The starting design is an 88-residue minibinder against the bacterial D-alanine--poly(phosphoribitol) ligase subunit 2.

Target sequence: MEKVRDFVTEYIQREYTISEQMDIMELNYIETGYIDSLGLVQFIATIEDEFAIEFTEDELENPDIKVVGKLIHLIEKKIDGREM

Starting design: SNRKRRMLILRARNDLEKLKEAEERIKKLNPEAEVIFVEEKDPNFIRIEVIYYAESDAEEFKFLRRVVSLMKEIFGEFELIKLKSLPN

Predicted starting complex, target first:
């Protein structure tokens, strides 16, 4: 949890300006306009490389991937599934 | 039409055979795409401009992800520089 959470939240905070008052775990980082389509491709590729996972198209089409906390959960699920 | 015109800017090694393969595969993914090669100051590298239309964010994301994938397969390493909106 903490390793994935730190990586994802630090990436978003570093690459984009967000309010410190906002609950980042509930942030929809796509609908706020913080990230464009190319930025999203780079973000996903960076995650895949960092954690040695690969998202499927179905996973990327799921609206849950747009929300930081739900994205973190999916990453953790993918990591756990790989290690089994 | 309400389509948005986009330009994806990439940078890769200036390898003619690999550039031809990349152009072919990009146009297979999107037959309306235009691929333009622009010479840079360092002749070992070349700028690749991919001009395409985006009808939705979801379709654009799929296209861009597939372009990144084929670029990795062909060149190994390359740079994603910028995505621009263009006037129609």
């Amino acid at each position: 949890m903490e390793k994935v959470r730190d990586f994802v939240t630090e990436y978003i905070q570093r690459e984009y300006t967000i309010s410190e008052q906002m609950d980042i775990m509930e942030l929809n980082y796509i609908e706020t306009g913080y990230i464009d389509s190319l930025g999203l491709v780079q973000f996903i590729a960076t995650i895949e490389d960092e954690f040695a996972i690969e998202f499927t198209e179905d996973e990327l089409e799921n609206p849950d991937i747009k929300v930081v906390g739900k994205l973190i959960h999916l990453i953790e699920k993918k990591i756990d599934g790989r290690e089994m | 039409s309400n389509r948005k015109r986009r330009m994806l800017i990439l940078r890769a090694r200036n390898d003619l055979e690999k550039l031809k393969e990349a152009e072919e595969r990009i146009k297979k993914l999107n037959p309306e795409a235009e691929v333009i090669f622009v010479e840079e100051k360092d002749p070992n590298f070349i700028r690749i401009e991919v001009i395409y239309y985006a009808e939705s964010d979801a379709e654009e994301f799929k296209f861009l992800r597939r372009v990144v994938s084929l670029m990795k397969e062909i060149f190994g390493e390359f740079e994603l520089i910028k995505l621009k909106s263009l006037p129609n």

The binder's second helix lies across the target's Ser37, Leu40, Val41 and Leu60 and forms salt bridges to Glu48, Glu57 and Glu61. Its first and fourth strands meet the target's Leu38. All structures here are predicted, and the binding outcomes are computed from them, not measured.

## Variant 1: Ala58Asp

The binder's Ala58, in the second helix, has no steady target contact. With Ala58Asp, predicted association seems to hold. The aspartate finds no partner either, and the starting design remains the running best.

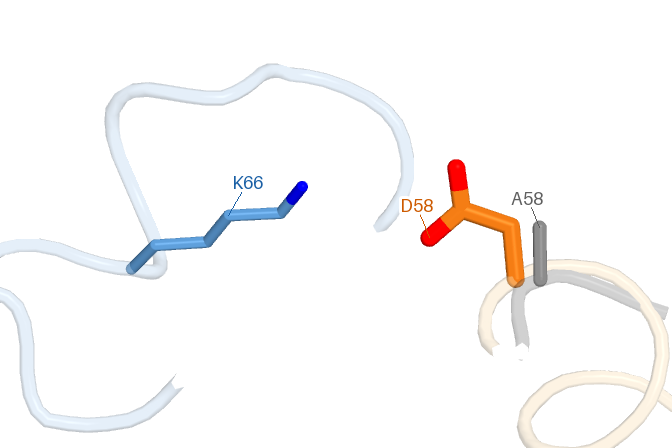
Ala58Asp near target Lys66, with the old side chain gray, the new one orange and target residues blue. These views use one predicted model apiece and draw its polar contacts as dashes; the description keeps to bonds found in a majority of the models.

## Variant 2: Leu64Arg/Arg66His

On the same helix, Leu64 rests against the target's Ser37, and Arg66 pairs with its Glu57. This variant is predicted to bind far worse, with no reliable placement on the target. Crowding a charge into the interface or weakening the salt bridge could be responsible. Both edits are dropped.

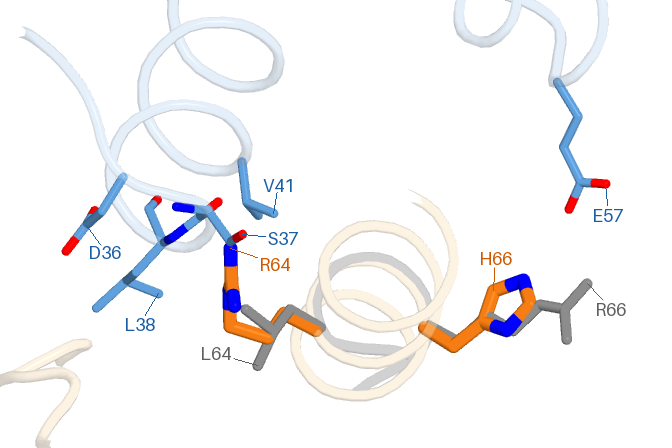
Leu64Arg/Arg66His laid onto the earlier pose, with target Ser37, Leu38, Val41 and Glu57.

## Variant 3: Glu60Gly/Arg65Tyr

The binder's Glu60 hydrogen-bonds to the target's Ser37. Arg65 bridges to the target's Glu48, hydrogen-bonds to its Phe55 backbone and touches its Leu60. Under these edits, the modelled interaction is strongly disfavoured, and neither is kept. No convincing pose emerges, plausibly because two polar anchors go at once.

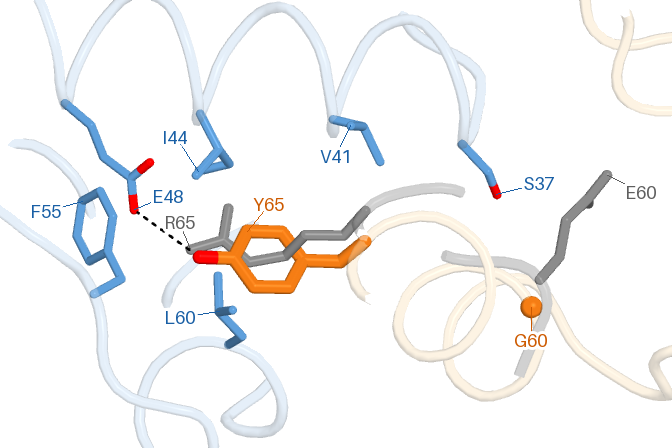
Glu60Gly/Arg65Tyr with target Ser37, Glu48, Phe55 and Leu60.

## Variant 4: Leu64Tyr

Here the leucine against the target's Ser37 changes alone. The variant falls far short of the running best in predicted binding and is discarded. Its placement is uncertain, suggesting that an aromatic ring is too bulky here.

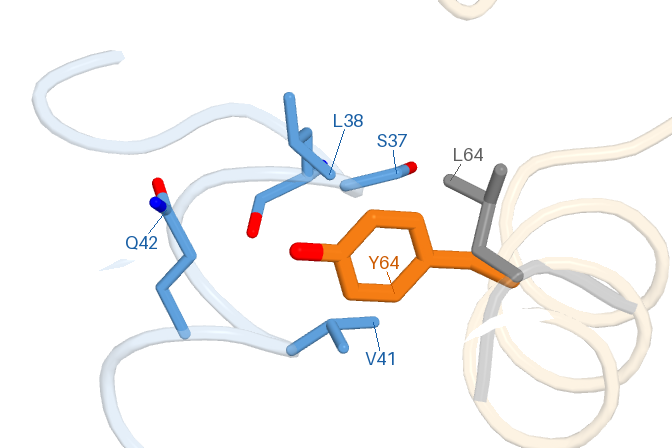
Leu64Tyr laid onto the earlier pose, with target Ser37, Leu38, Val41 and Gln42.

## Variant 5: Asp57Trp/Phe61Val

In the binder's second helix, Asp57 grazes the target's Ser37, while Phe61 contacts its Leu40, Val41 and Leu60. Following Asp57Trp/Phe61Val, predicted binding is enhanced, making this the running best.

Trp57 covers the target's Ile30, Ser37 and Leu40, Val61 sits against Ser37 and Leu40, and the binder's Lys62 now also touches the target's Glu57. The indole probably buries more nonpolar surface while valine leaves it room, though neither edit is tested alone.

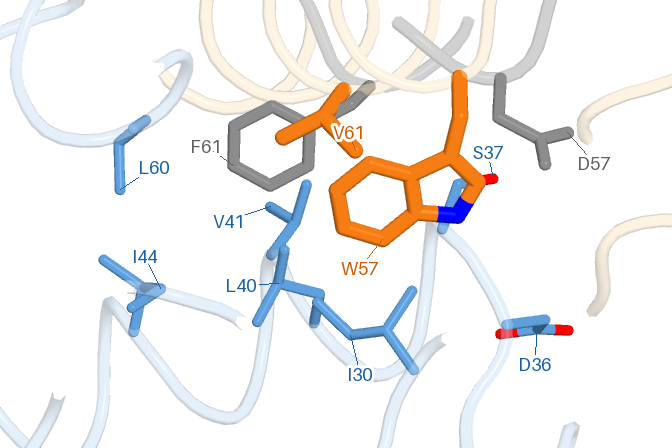
Asp57Trp/Phe61Val with target Ile30, Ser37, Leu40, Val41 and Leu60.

## Variant 6: Arg66Glu/Leu83Ile

The binder's Arg66 pairs with the target's Glu57, and Leu83, on the fourth strand, leans on its Leu38. The computed outcome is a steep decline, so the pair is dropped. The complex has no dependable pose. Glutamate facing glutamate is a likely cause, although isoleucine's different branching may contribute.

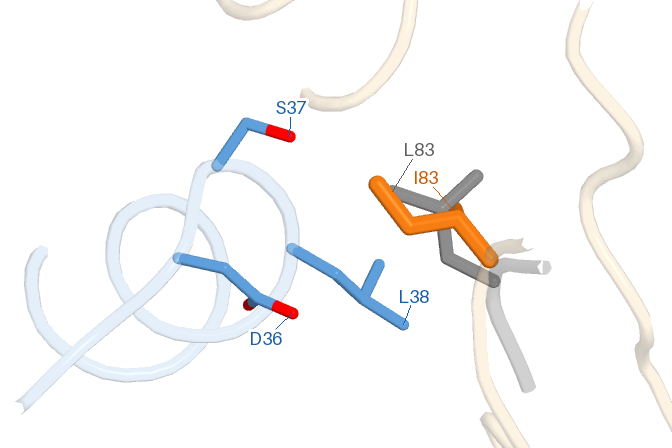
The Leu83Ile edit with target Asp36, Ser37 and Leu38.

## Variant 7: Glu60Asp

This edit shortens the binder's hydrogen-bond partner for the target's Ser37 by one carbon. Predicted association deteriorates sharply, and Glu60 stays. The binder adopts a different pose, with Asp60 against the target's Val41. Charge is unchanged, so side-chain length appears to matter.

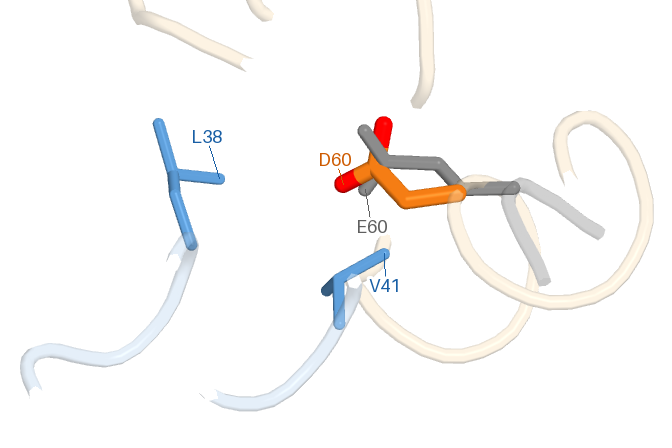
Glu60Asp with target Leu38 and Val41, the old binder laid onto the new pose.

## Variant 8: Lys62Glu/Leu64Ile

The binder's Lys62 touches the target's Glu57 and forms a salt bridge with its Glu61, while Leu64 meets its Ser37. The variant is expected to bind much worse and is set aside. It finds no reliable pose. Reversing a charge beside two glutamates seems more disruptive than exchanging leucine for its isomer.

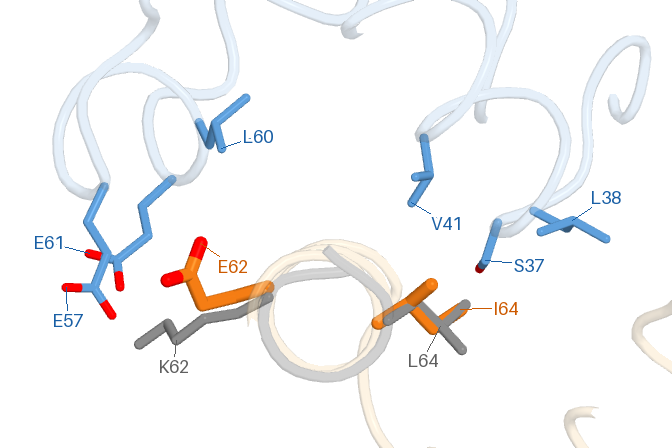
Lys62Glu/Leu64Ile with target Ser37, Leu38, Val41, Glu57 and Glu61.

## Variant 9: Val68Met/Lys82Phe

Val68, in the binder's second helix, brushes the target's Val41, and Lys82, on the fourth strand, brushes its Leu38. The predicted interaction is heavily disfavoured, and neither edit survives. No trustworthy pose results, and such faint original contacts do not explain the loss.

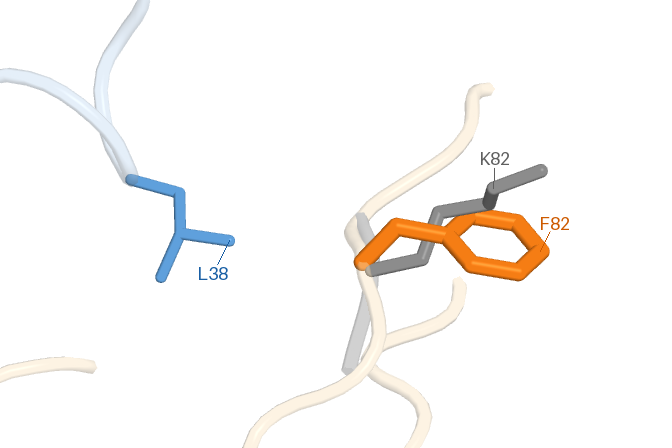
The Lys82Phe edit beside target Leu38.

## Variant 10: Arg65His/Val68Ile

The binder's Arg65 engages the target's Val41, Glu48, Phe55 backbone and Leu60, while Val68 just reaches Val41. The variant underperforms the running best in the prediction and is not kept.

His65 hydrogen-bonds to Glu48 and still touches Leu60, but the salt bridge and backbone bond disappear. The binder's Ile68 and Leu64 settle against Val41, and its Lys72 pairs with the target's Asp49. These gains apparently cannot replace arginine's reach and charge.

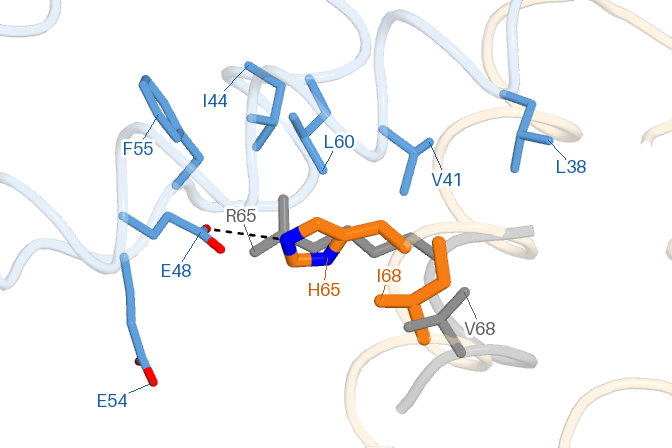
Arg65His/Val68Ile with target Val41, Glu48, Phe55 and Leu60.

## Variant 11: Ala58Asp

This edit returns on a binder carrying Trp57 and Val61, where Ala58 lightly touches the target's Glu61. Predicted binding is greatly enhanced, and the variant becomes the running best.

Asp58 lies against the target's Glu61, and Trp57 gains contact with its Asp36. Two neighbouring acids should repel, so the contacts do not readily explain the gain, though the tryptophan may sit better. An edit that is neutral in one background can matter in another.

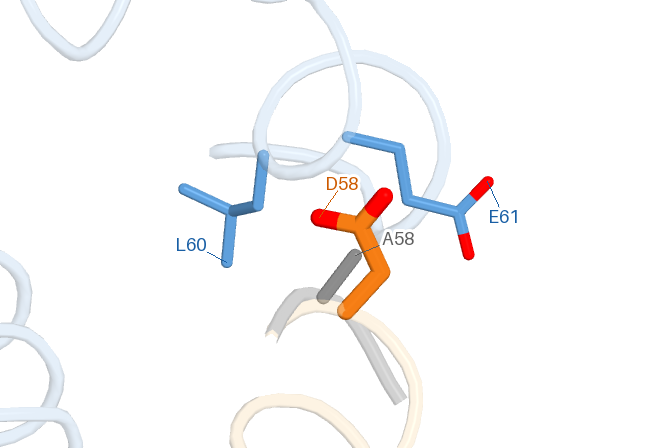
Ala58Asp with target Leu60 and Glu61.

## Variant 12: Lys82His

The binder's Lys82 only skims the target's Leu38. The computed outcome is essentially no change, and lysine stays. Histidine makes the same marginal contact, suggesting that neither adds much to the interface.

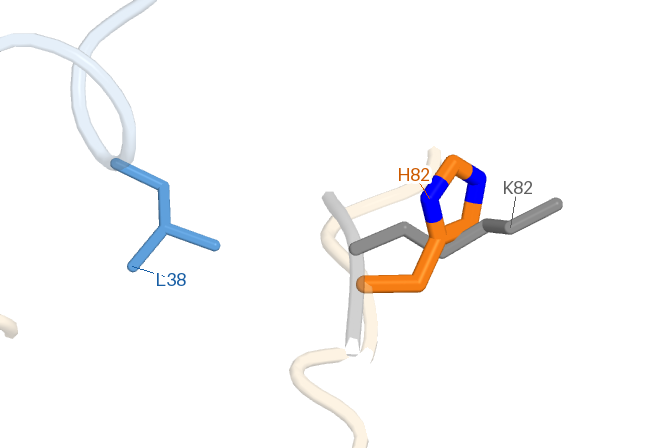
Lys82His beside target Leu38.

## Variant 13: Leu64Ile/Leu80Ala

The binder's Leu64 now contacts the target's Ser37 and Leu38, and Leu80, on the fourth strand, contacts its Leu38 and Gln42. With both edits, predicted association improves, giving a new running best.

Ile64 adds the target's Val41 to its contacts, and the Ala80 backbone hydrogen-bonds to Gln42. The binder's Leu83 gains the target's Asp36, while Glu60 loses its hydrogen bond to Ser37. A smaller side chain may let the strand approach more closely, but the credit belongs to the pair.

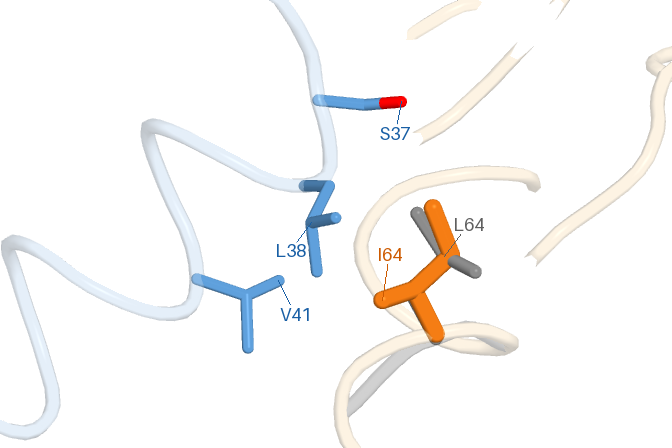
The Leu64Ile edit with target Ser37, Leu38 and Val41.

## Variant 14: Leu8Phe/Lys82Phe

Leu8, on the binder's first strand, rests on the target's Leu38, which Lys82 grazes. This variant is modelled to bind far worse and is discarded. Phe8 has no steady contact and Phe82 remains marginal, although the binder's Glu60 regains its hydrogen bond. Losing the leucine contact may matter, but Phe82 is also suspect, since it features in variant 9.

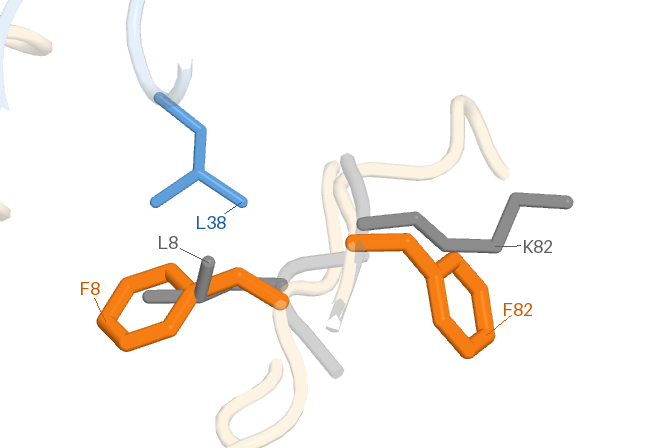
Leu8Phe/Lys82Phe around target Leu38.

## Variant 15: Lys62Ile/Arg66Asp

The binder's Lys62 and Arg66 pair with the target's Glu61 and Glu57, respectively. Under these edits, the predicted interaction is strongly disfavoured, so both basic residues stay. Ile62 still touches Glu57, but Asp66 has no steady partner. Losing both salt bridges probably outweighs any relief from the binder's Asp58 no longer sitting close to Glu61.

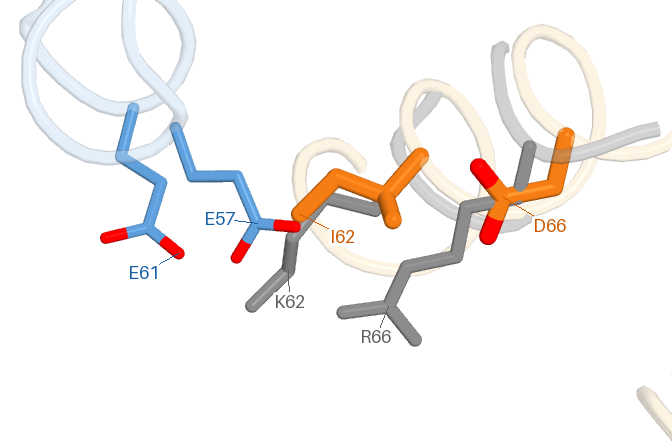
Lys62Ile/Arg66Asp with target Glu57 and Glu61.

## Variant 16: Arg66Phe/Ala80Val

The binder's Arg66 bridges to the target's Glu57, and the Ala80 backbone bonds to its Gln42. In predicted binding, the variant trails the running best by a wide margin and is dropped.

Phe66 makes no lasting contact, and Val80 trades the backbone bond for contact with the target's Leu38. The binder's Leu83 leaves Asp36, while Glu60 recovers its bond to Ser37. Either the lost salt bridge or the altered strand contacts could account for the decline.

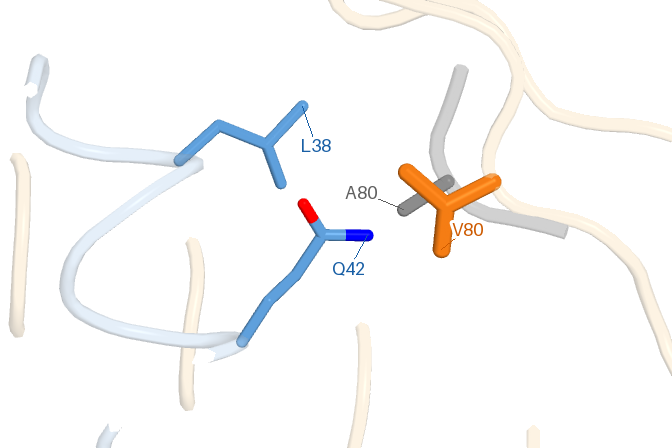
The Ala80Val edit with target Leu38 and Gln42.

## Variant 17: Ile64Val

The binder's Ile64 spans the target's Ser37, Leu38 and Val41. Following Ile64Val, predicted binding is about the same, and isoleucine is retained. Valine gives up Ser37 but keeps the two nonpolar partners, which seem to suffice.

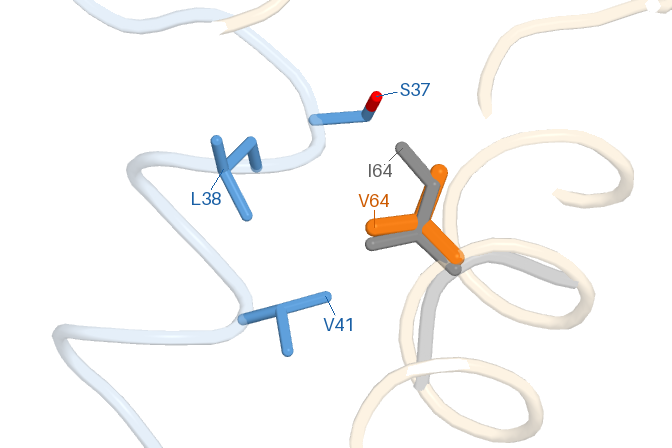
Ile64Val with target Ser37, Leu38 and Val41.

## Variant 18: Glu60Gly

The binder's Glu60 lies against the target's Ser37, now without a hydrogen bond. The computed outcome is a large decline, and the edit is rejected. The binder has no well-defined pose. Together with Glu60Asp, this suggests that glutamate's longer side chain helps seat the helix, which glycine may also destabilise.

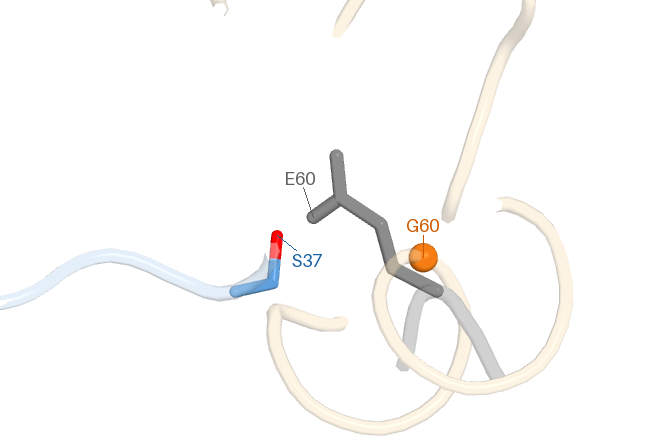
Glu60Gly laid onto the earlier pose, beside target Ser37.

## The final design

The best design overall is variant 13, carrying Asp57Trp/Ala58Asp/Phe61Val/Leu64Ile/Leu80Ala. It is predicted to bind far better than the start, with a confidently modelled interface.

Final sequence: SNRKRRMLILRARNDLEKLKEAEERIKKLNPEAEVIFVEEKDPNFIRIEVIYYAESWDEEVKFIRRVVSLMKEIFGEFEAIKLKSLPN

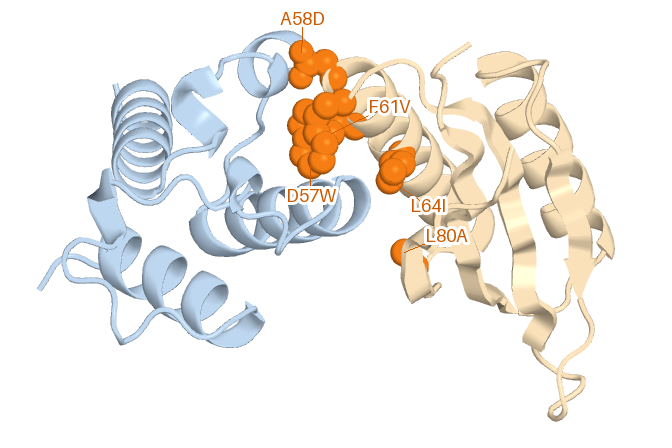
The whole final complex, with the target pale blue, the binder pale orange and side chains that differ from the start as orange spheres.

## What this target wants

Over the target's Ile30, Ser37, Leu38, Leu40 and Val41, the predictions favor fitted nonpolar side chains: tryptophan at binder position 57 paired with valine at 61, and isoleucine or valine at 64. On the strands, they favor keeping Leu8 and Leu83 against Leu38, with a small Ala80, introduced alongside Ile64, near Gln42.

Facing the target's acidic residues, they favor long, positive side chains: Lys62 for Glu61, Arg65 for Glu48 and the Phe55 backbone, and Arg66 for Glu57. Every variant replacing one of these fares worse, though always with a second edit present. The binder's Asp58 is the exception to charge matching, favored once Trp57 and Val61 are in place.

The predictions argue against shortening the binder's Glu60, putting tyrosine at 64, or removing or reversing those positive charges. With less certainty, they also discourage arginine at 64 and phenylalanine at 8 or 82.